# A nanobody at the helix and strand surface of an HTH HARE-type domain

A tryptophan on a short strand marks this site on an HTH HARE-type domain-containing protein from the Parcubacteria group. To one side lies a turn rich in lysine and threonine. To the other, helices present an arginine beside a patch of proline, alanine, methionine and leucine.

Target sequence: MNKQAEGLVNQIKGLIDELAQMTDSSSKKVNSKGASTVEKTKGAIGGLNILLKEGFFDTPQDLSSVLKKLQEIGRYYPRPSVAMNLLNLTKKRILTRIKNKTTKGWQYVIHK

Starting nanobody: EVQLVESGGGLVQAGGSLRLSCVASGIDIKYDTLAWYRQPPGNERDWVATITIRGTTYADSVKGRFTVSRDNAKNTLYLQMNSLEPEDTATYYCWDEDYVIWGQGTLVTVSS

Modelled complex:
């Protein structure tokens, strides 16, 4: 039952505009209201960085495969949080995403 | 502008039914992975149901009572909720996994 909280952002639209979509551009969340916040982005990205270093994204991987691999290394994150972090990595050109013609779902692979 | 807007929430007595709608604009949801999540008061956002081009899946707590469906001509995702219980009280959110976007939520309150 994690957060989502990350729901990063329930604030999402609002805060996401300042945070999630750019989550990374701003070096750290643009934290105007400290209270509760934050989140999540930090946790899921840690797991994704491990997968990046292990070469997991050398071949295309869909969101379900990413979640399964994270669970195999002991990292449990809400599905939307992982999806948001993957998209951020694609915006940073660390990953690229391609659409599977048959399933119509996105797959993520290292950006060349 | 890409946007998901939920509607249909409200107050209903236990045992009753409600149908939620999530209208998408700015995107075509025809082949997307779409889901409903809910956030009970004071709790984390929990997964409820998912629909893809291959079918639907449900959290155990709602199986048999809730049905997710989609009308591609209206670009709308639905959640039919039957046999409602007070534990179903939550804000319900629509999620498009492909565009990585949430709606703003619609509140459902189930009174006994």
């Amino acid at each position: 039952m994690n957060k989502q909280a990350e729901g990063l952002v329930n604030q999402i639209k609002g805060l996401i505009d300042e945070l999630a979509q750019m989550t990374d551009s701003s070096s750290k969340k643009v934290n105007s209201k400290g209270a509760s916040t934050v989140e999540k982005t930090k946790g899921a990205i840690g797991g994704l960085n491990i997968l990046l270093k292990e070469g997991f994204f050398d071949t295309p991987q869909d969101l379900s495969s990413v979640l399964k691999k994270l669970q195999e290394i002991g990292r449990y994150y809400p599905r939307p949080s992982v999806a948001m972090n993957l998209l951020n990595l694609t915006k940073k050109r660390i990953l690229t995403r391609i659409k599977n013609k048959t399933t119509k779902g996105w797959q993520y692979v290292i950006h060349k | 502008e890409v946007q998901l807007v939920e509607s249909g929430g409200g107050l209903v007595q236990a045992g009753g039914s409600l149908r939620l709608s999530c209208v998408a604009s700015g995107i075509d949801i025809k082949y997307d992975t779409l889901a409903w999540y809910r956030q009970p008061p004071g709790n984390e956002r929990d997964w409820v149901a998912t629909i893809t081009i291959r079918g639907t899946t449900y959290a155990d707590s709602v199986k048999g009572r809730f049905t997710v469906s989609r009308d591609n001509a209206k670009n709308t995702l639905y959640l039919q909720m039957n046999s409602l219980e007070p534990e179903d009280t939550a804000t319900y959110y629509c999620w498009d996994e492909d565009y990585v976007i949430w709606g703003q939520g619609t509140l459902v309150t189930v009174s006994s």

Residues are numbered sequentially along each chain, not by an antibody scheme. All structures are predicted, and each effect comes from comparing computed interfaces rather than from measurement. Each mutant is made from the best design so far, called the template.

At the start, the nanobody's third binding loop, CDR3, supplies most of the contacts. Its E97 forms a salt bridge with target R79, D98 lies against the target's tryptophan, W106, and V100 covers target A83, M84 and L87. Binder W95 joins framework residues Y37 and W102 around target P80.

## The rim and the strand

The first mutant, D32H+Y99T, changes an aspartate in CDR1 and a tyrosine in CDR3, neither in steady contact with the target. The predicted outcome is a large gain of affinity, and the mutant becomes the template. H32 still has no steady partner, and T99 only grazes target L87. The nanobody shifts, bringing I53 against target K104, while E97 loses its packing against target R79 and D98 its backbone hydrogen bond to target W106. These contacts do not readily explain the gain, which may be indirect.

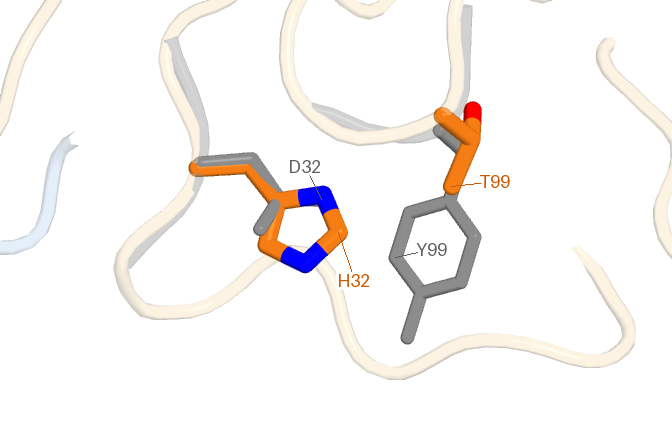
Y99T and D32H, with the old binder laid onto the new pose, old side chains gray and new ones orange; target residues, blue elsewhere, are too distant to be drawn. These views use one predicted model apiece and draw its polar contacts as dashes; the text counts only contacts that most of the models share.

Y31N+D98N replaces a tyrosine resting on target K104 and an aspartate that pairs with target K99, lies against W106 and makes a backbone hydrogen bond to R97. Swapping in the two asparagines is expected to make a stronger binder, and both are carried forward. N31 still meets target K104, while N98 hydrogen-bonds to that lysine's backbone and makes a backbone bond to target W106. In the shifted pose, binder W95 also reaches target R79. An amide can donate a hydrogen bond where a carboxylate cannot, which may suit this strand, though neither mutation is tested alone.

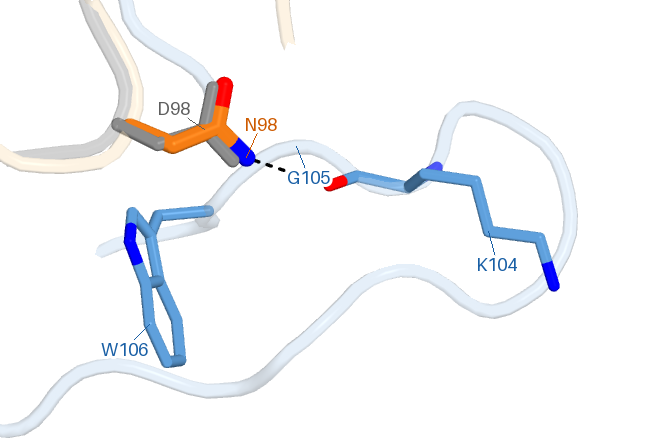
D98N beside target K104, G105 and W106, with the old binder laid onto the new pose.

## CDR3 between the helices and the strand

I53R+E97D alters a CDR2 isoleucine lying against target T103 and K104, and the glutamate that touches target L63 and pairs with R79. The computed change in binding is a large decrease, so the template stands. No reliable complex emerges. Aspartate may be too short for the salt bridge, and an arginine may be repelled by target K104.

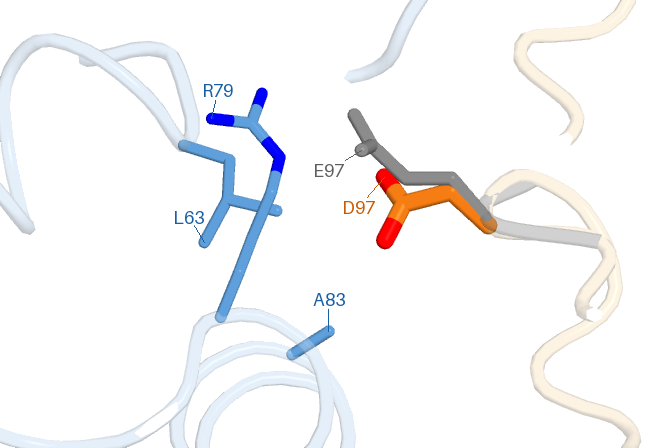
E97D laid onto the template's pose, with target L63, R79 and A83.

N31K+R54K+N98T changes both asparagines that meet target K104, along with a CDR2 arginine that has no steady partner. With these mutations introduced, predicted affinity falls sharply, and the nanobody cannot be placed with confidence. Possibly K31 repels the target lysine, or the branched threonine cannot reproduce the amide's hydrogen bonding.

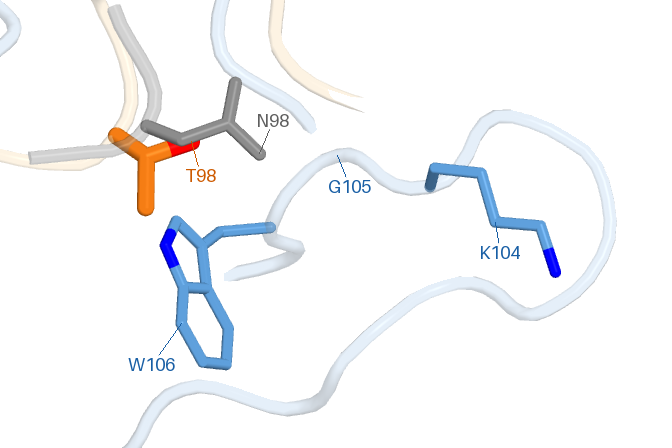
N98T laid onto the template's pose, with target K104, G105 and W106.

E97Q+V100S acts on the helical face, where the glutamate pairs with target R79 and the valine covers target A83, M84 and L87. The predicted outcome is a large loss of affinity, with no dependable pose. Glutamine lacks the charge for a salt bridge, and serine offers a hydroxyl to a nonpolar patch. Either could account for the loss.

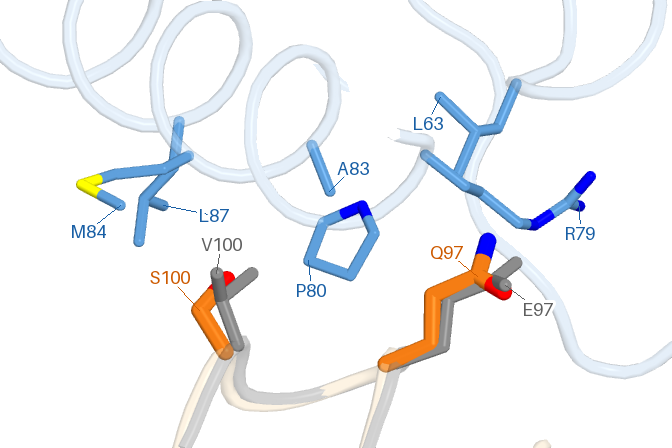
V100S and E97Q laid onto the template's pose, with target L63, R79, A83, M84 and L87.

R54N+W95F+N98Q replaces the unengaged arginine, the tryptophan spanning target R79, P80 and A83, and the asparagine bonded to the strand. Swapping these in is expected to leave a much weaker binder. The pose shifts, and Q98 keeps the strand bonds, adds a backbone bond to target R97 and lies against G105 and W106. F95, however, reaches only target P80. The smaller ring may give up more on the helix than glutamine recovers on the strand.

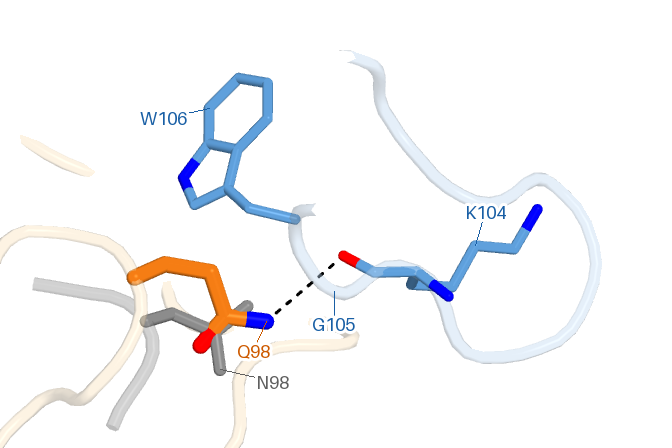
N98Q with target K104, G105 and W106.

N31R+V100Y enlarges the residue beside target K104 and the valine seated on target A83, M84 and L87. Computed binding decreases steeply, and no trustworthy arrangement is found. Tyrosine may be too bulky for the valine's seat, while arginine brings positive charge toward a lysine.

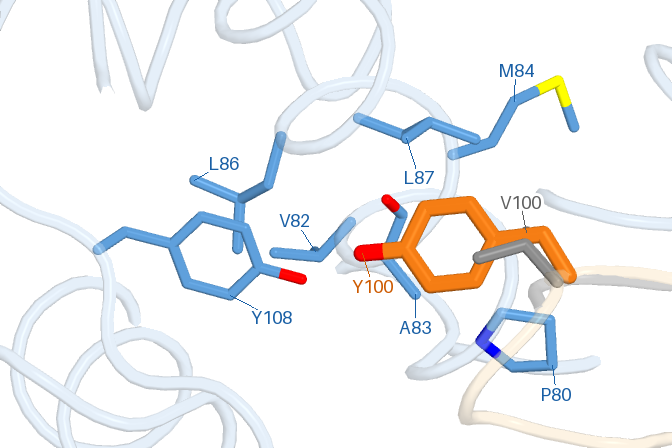
V100Y laid onto the template's pose, among target residues including A83, M84, L87 and Y108.

## The turn and the helical face

In N31Y+R54E+T99G, the outgoing asparagine touches target K104, the arginine has no steady contact and the threonine grazes target L87. With the three introduced, predicted affinity falls. Y31 keeps the lysine contact, but E54 and G99 find no steady partner. As the pose shifts, binder I53 leaves target T103 and K104, and W95 exchanges target R79 for M84. Lost packing at the turn is a plausible cause, perhaps aided by a more flexible CDR3.

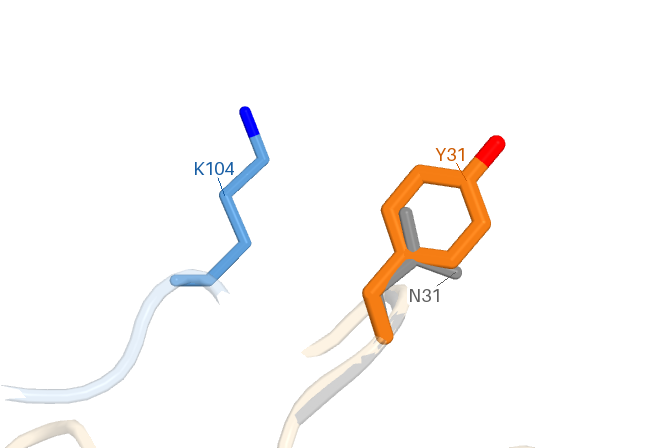
N31Y beside target K104, with the old binder laid onto the new pose.

I53F+W95R changes the isoleucine on target T103 and K104 and the tryptophan over target R79, P80 and A83. The predicted outcome is a large loss of affinity, without a credible pose. Arginine would replace a broad ring with a positive charge near target R79, and phenylalanine may crowd the turn.

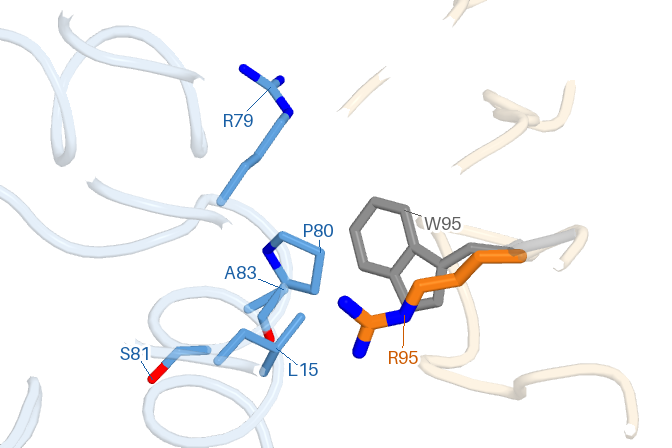
W95R laid onto the template's pose, near target R79, P80, S81 and A83.

N31F+E97D+N98L alters the contact with target K104, the salt bridge to target R79 and the asparagine on the strand. These substitutions are expected to leave a far weaker binder, and its placement is uncertain. Leucine has no side-chain hydrogen-bonding group, and the shorter acid may again fail to reach its partner.

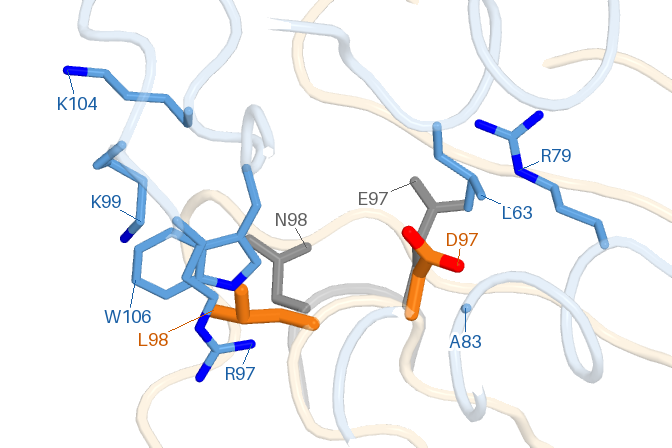
E97D and N98L laid onto the template's pose, near target L63, R79, K104 and W106.

I53P+E97R replaces the isoleucine at the target's turn and the glutamate paired with target R79. The computed change in binding is a large decrease, with no well-defined complex. Reversing the charge probably turns attraction into repulsion, and proline may also distort CDR2.

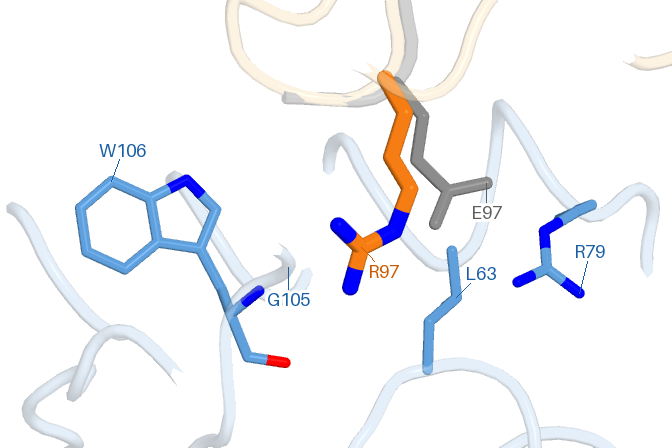
E97R laid onto the template's pose, with target L63, R79, G105 and W106.

E97D+N98F+V100Y changes the CDR3 residues that meet target R79, the strand and the nonpolar patch, respectively. With all three introduced, predicted affinity drops steeply. The pose is too uncertain for contacts to be assigned, but two large rings and a shortened acid may fit poorly where the template sits close to the target.

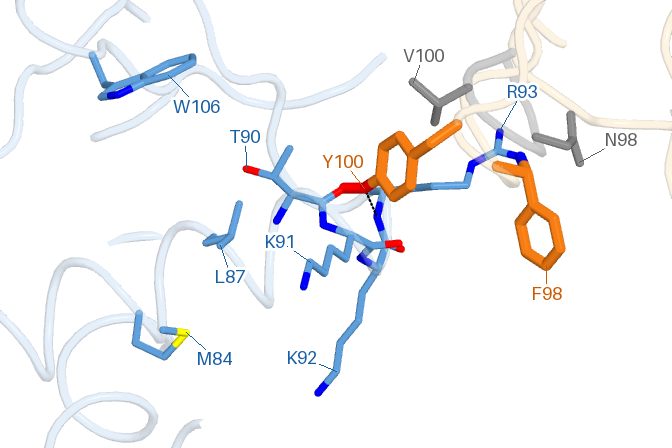
V100Y and N98F, with target residues including M84, L87, T90 and W106.

## The strand and the nonpolar patch

R54K+N98S+T99I replaces the unengaged arginine, the asparagine bonded to target K104 and W106, and the threonine at the edge of target L87. The predicted outcome is a large loss of affinity. S98 retains only the backbone bond to target W106, and neither K54 nor I99 makes steady contact. The nanobody moves, parting I53 from target K104 and W95 from target R79. Serine may be too short to hold the lysine's backbone.

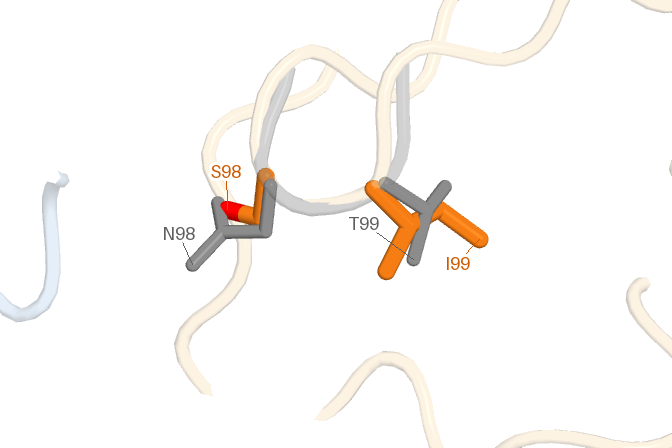
N98S and T99I, with the old binder laid onto the new pose and no target residue near enough to draw.

N31Y+R54Q+N98D returns the two asparagines at target K104 to their starting identities and changes the unengaged arginine. Swapping these in is expected to leave about as good a binder, and the template is kept. In a shifted pose, Y31 rests on target K104, Q54 brushes target T103 and W95 leaves target R79. D98 lies against target W106, hydrogen-bonds to it and makes a backbone bond to target R97. Aspartate thus seems workable here, although Q54 may be offsetting a cost of the two reversions.

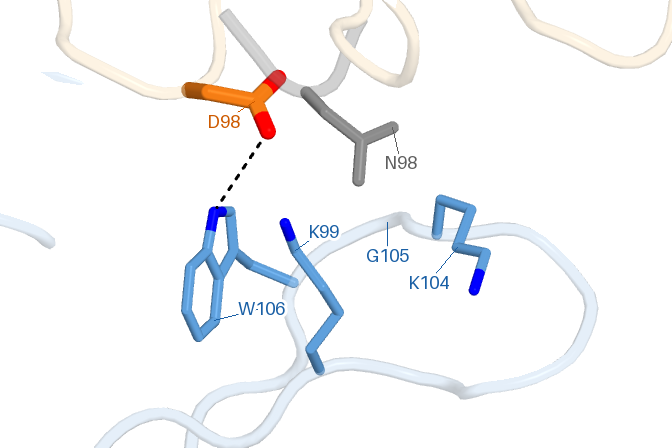
N98D with target K99, K104, G105 and W106.

N31R+V100I changes the asparagine against target K104 and adds one carbon to the valine on target A83, M84 and L87. Computed binding shows a large decrease. I100 touches the same residues, while R31 sets its positive charge close to target K104, which binder I53 leaves as the pose shifts. Repulsion is a likely contributor, but crowding by isoleucine cannot be excluded.

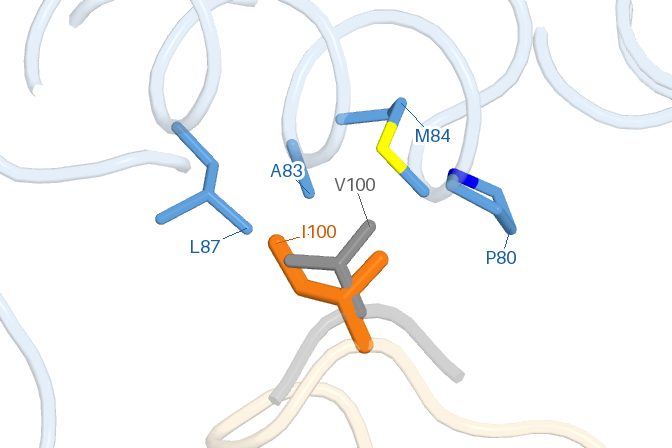
V100I with target P80, A83, M84 and L87.

N31Y+N98S+T99S replaces residues that touch target K104, bond to the strand and graze target L87, respectively. With these in place, predicted affinity falls sharply. Y31 and S99 keep their predecessors' contacts in a shifted pose, but S98 trades both strand bonds for a backbone bond to target R97. Both mutants carrying N98S lose the bond to target K104, suggesting that serine is a poor substitute for the amide.

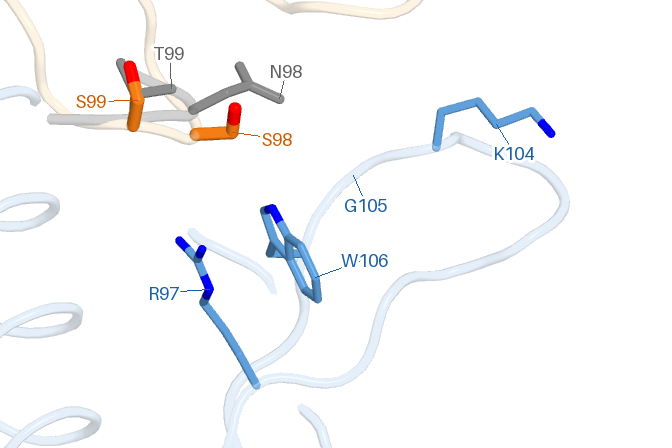
N98S and T99S with target R97, K104, G105 and W106.

## CDR2 and the threonines of the turn

N31L+I53L+V100I changes the asparagine on target K104, the isoleucine on target T103 and K104, and the valine on the helical patch. The predicted outcome is a large loss of affinity. The pose shifts, with L31 and I100 keeping the old partners and L53 merely brushing target T102. Leucine branches farther from the backbone than isoleucine and may fit the turn less well, though V100I also remains suspect.

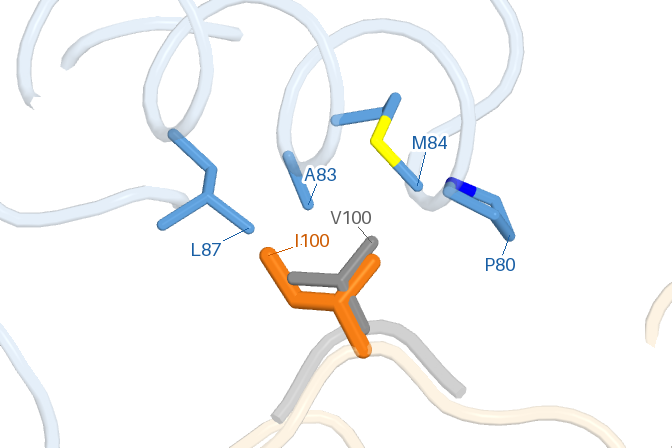
V100I beside target P80, A83, M84 and L87.

T33I+I53V+R54L trims the isoleucine on target T103 and K104 and replaces two residues without steady contacts, one in CDR1 and one in CDR2. Swapping these in is expected to give a stronger binder, and the mutant becomes the template. In the adjusted pose, V53 keeps both partners, L54 settles against target T102 and T103, and I33 lightly touches target T103 and G105. Added nonpolar contact and less positive charge near the target's lysines may both help, but the gain belongs to the three mutations together.

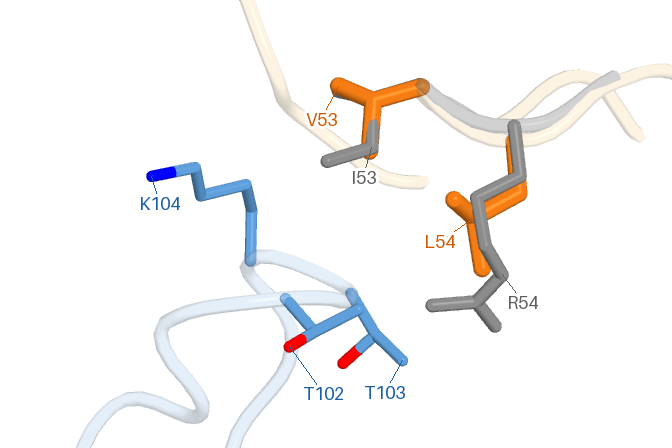
I53V and R54L with target T102, T103 and K104, the old binder laid onto the new pose.

## The whole interface

The best design overall carries Y31N+D32H+T33I+I53V+R54L+D98N+Y99T. It is predicted to bind far better than the starting nanobody, and its interface is modelled with confidence.

Final sequence: EVQLVESGGGLVQAGGSLRLSCVASGIDIKNHILAWYRQPPGNERDWVATITVLGTTYADSVKGRFTVSRDNAKNTLYLQMNSLEPEDTATYYCWDENTVIWGQGTLVTVSS

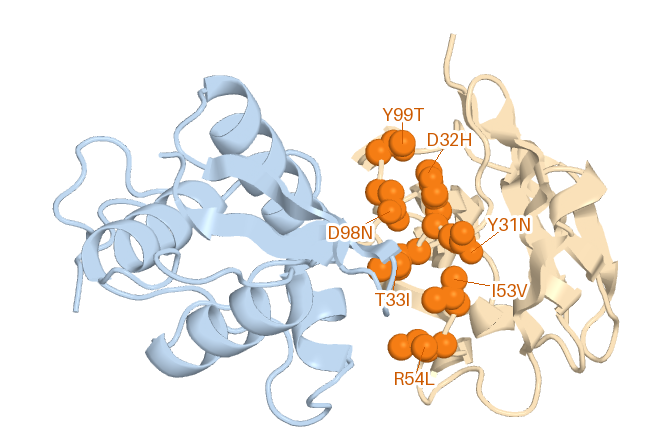
The final complex, with the target pale blue, the binder pale orange and side chains that differ from the start as orange spheres.

Because every mutant combines mutations, the preferences of single positions are inferences. On the helical face, the predictions favor a broad ring at binder position 95 over target R79, P80 and A83, with framework Y37 and W102 also against the proline. They favor glutamate at binder position 97, for its charge and its reach to target R79, and a compact valine at 100 on target A83, M84 and L87. Every mutant that alters binder W95, E97 or V100 is predicted to bind far more weakly, even when that substitution is conservative.

Along the strand, the predictions favor asparagine at binder position 98, bonded to target K104 and W106, with aspartate a plausible alternative. At the turn they favor valine or isoleucine at binder position 53, leucine at 54 in company with I33, and a neutral asparagine or tyrosine at 31. Binder H32 and T99 are worth keeping as a pair, although they make little direct contact. The predictions argue against positive charge facing target R79 or K104, extra bulk on the nonpolar patch, and serine, threonine or hydrophobic residues at binder position 98.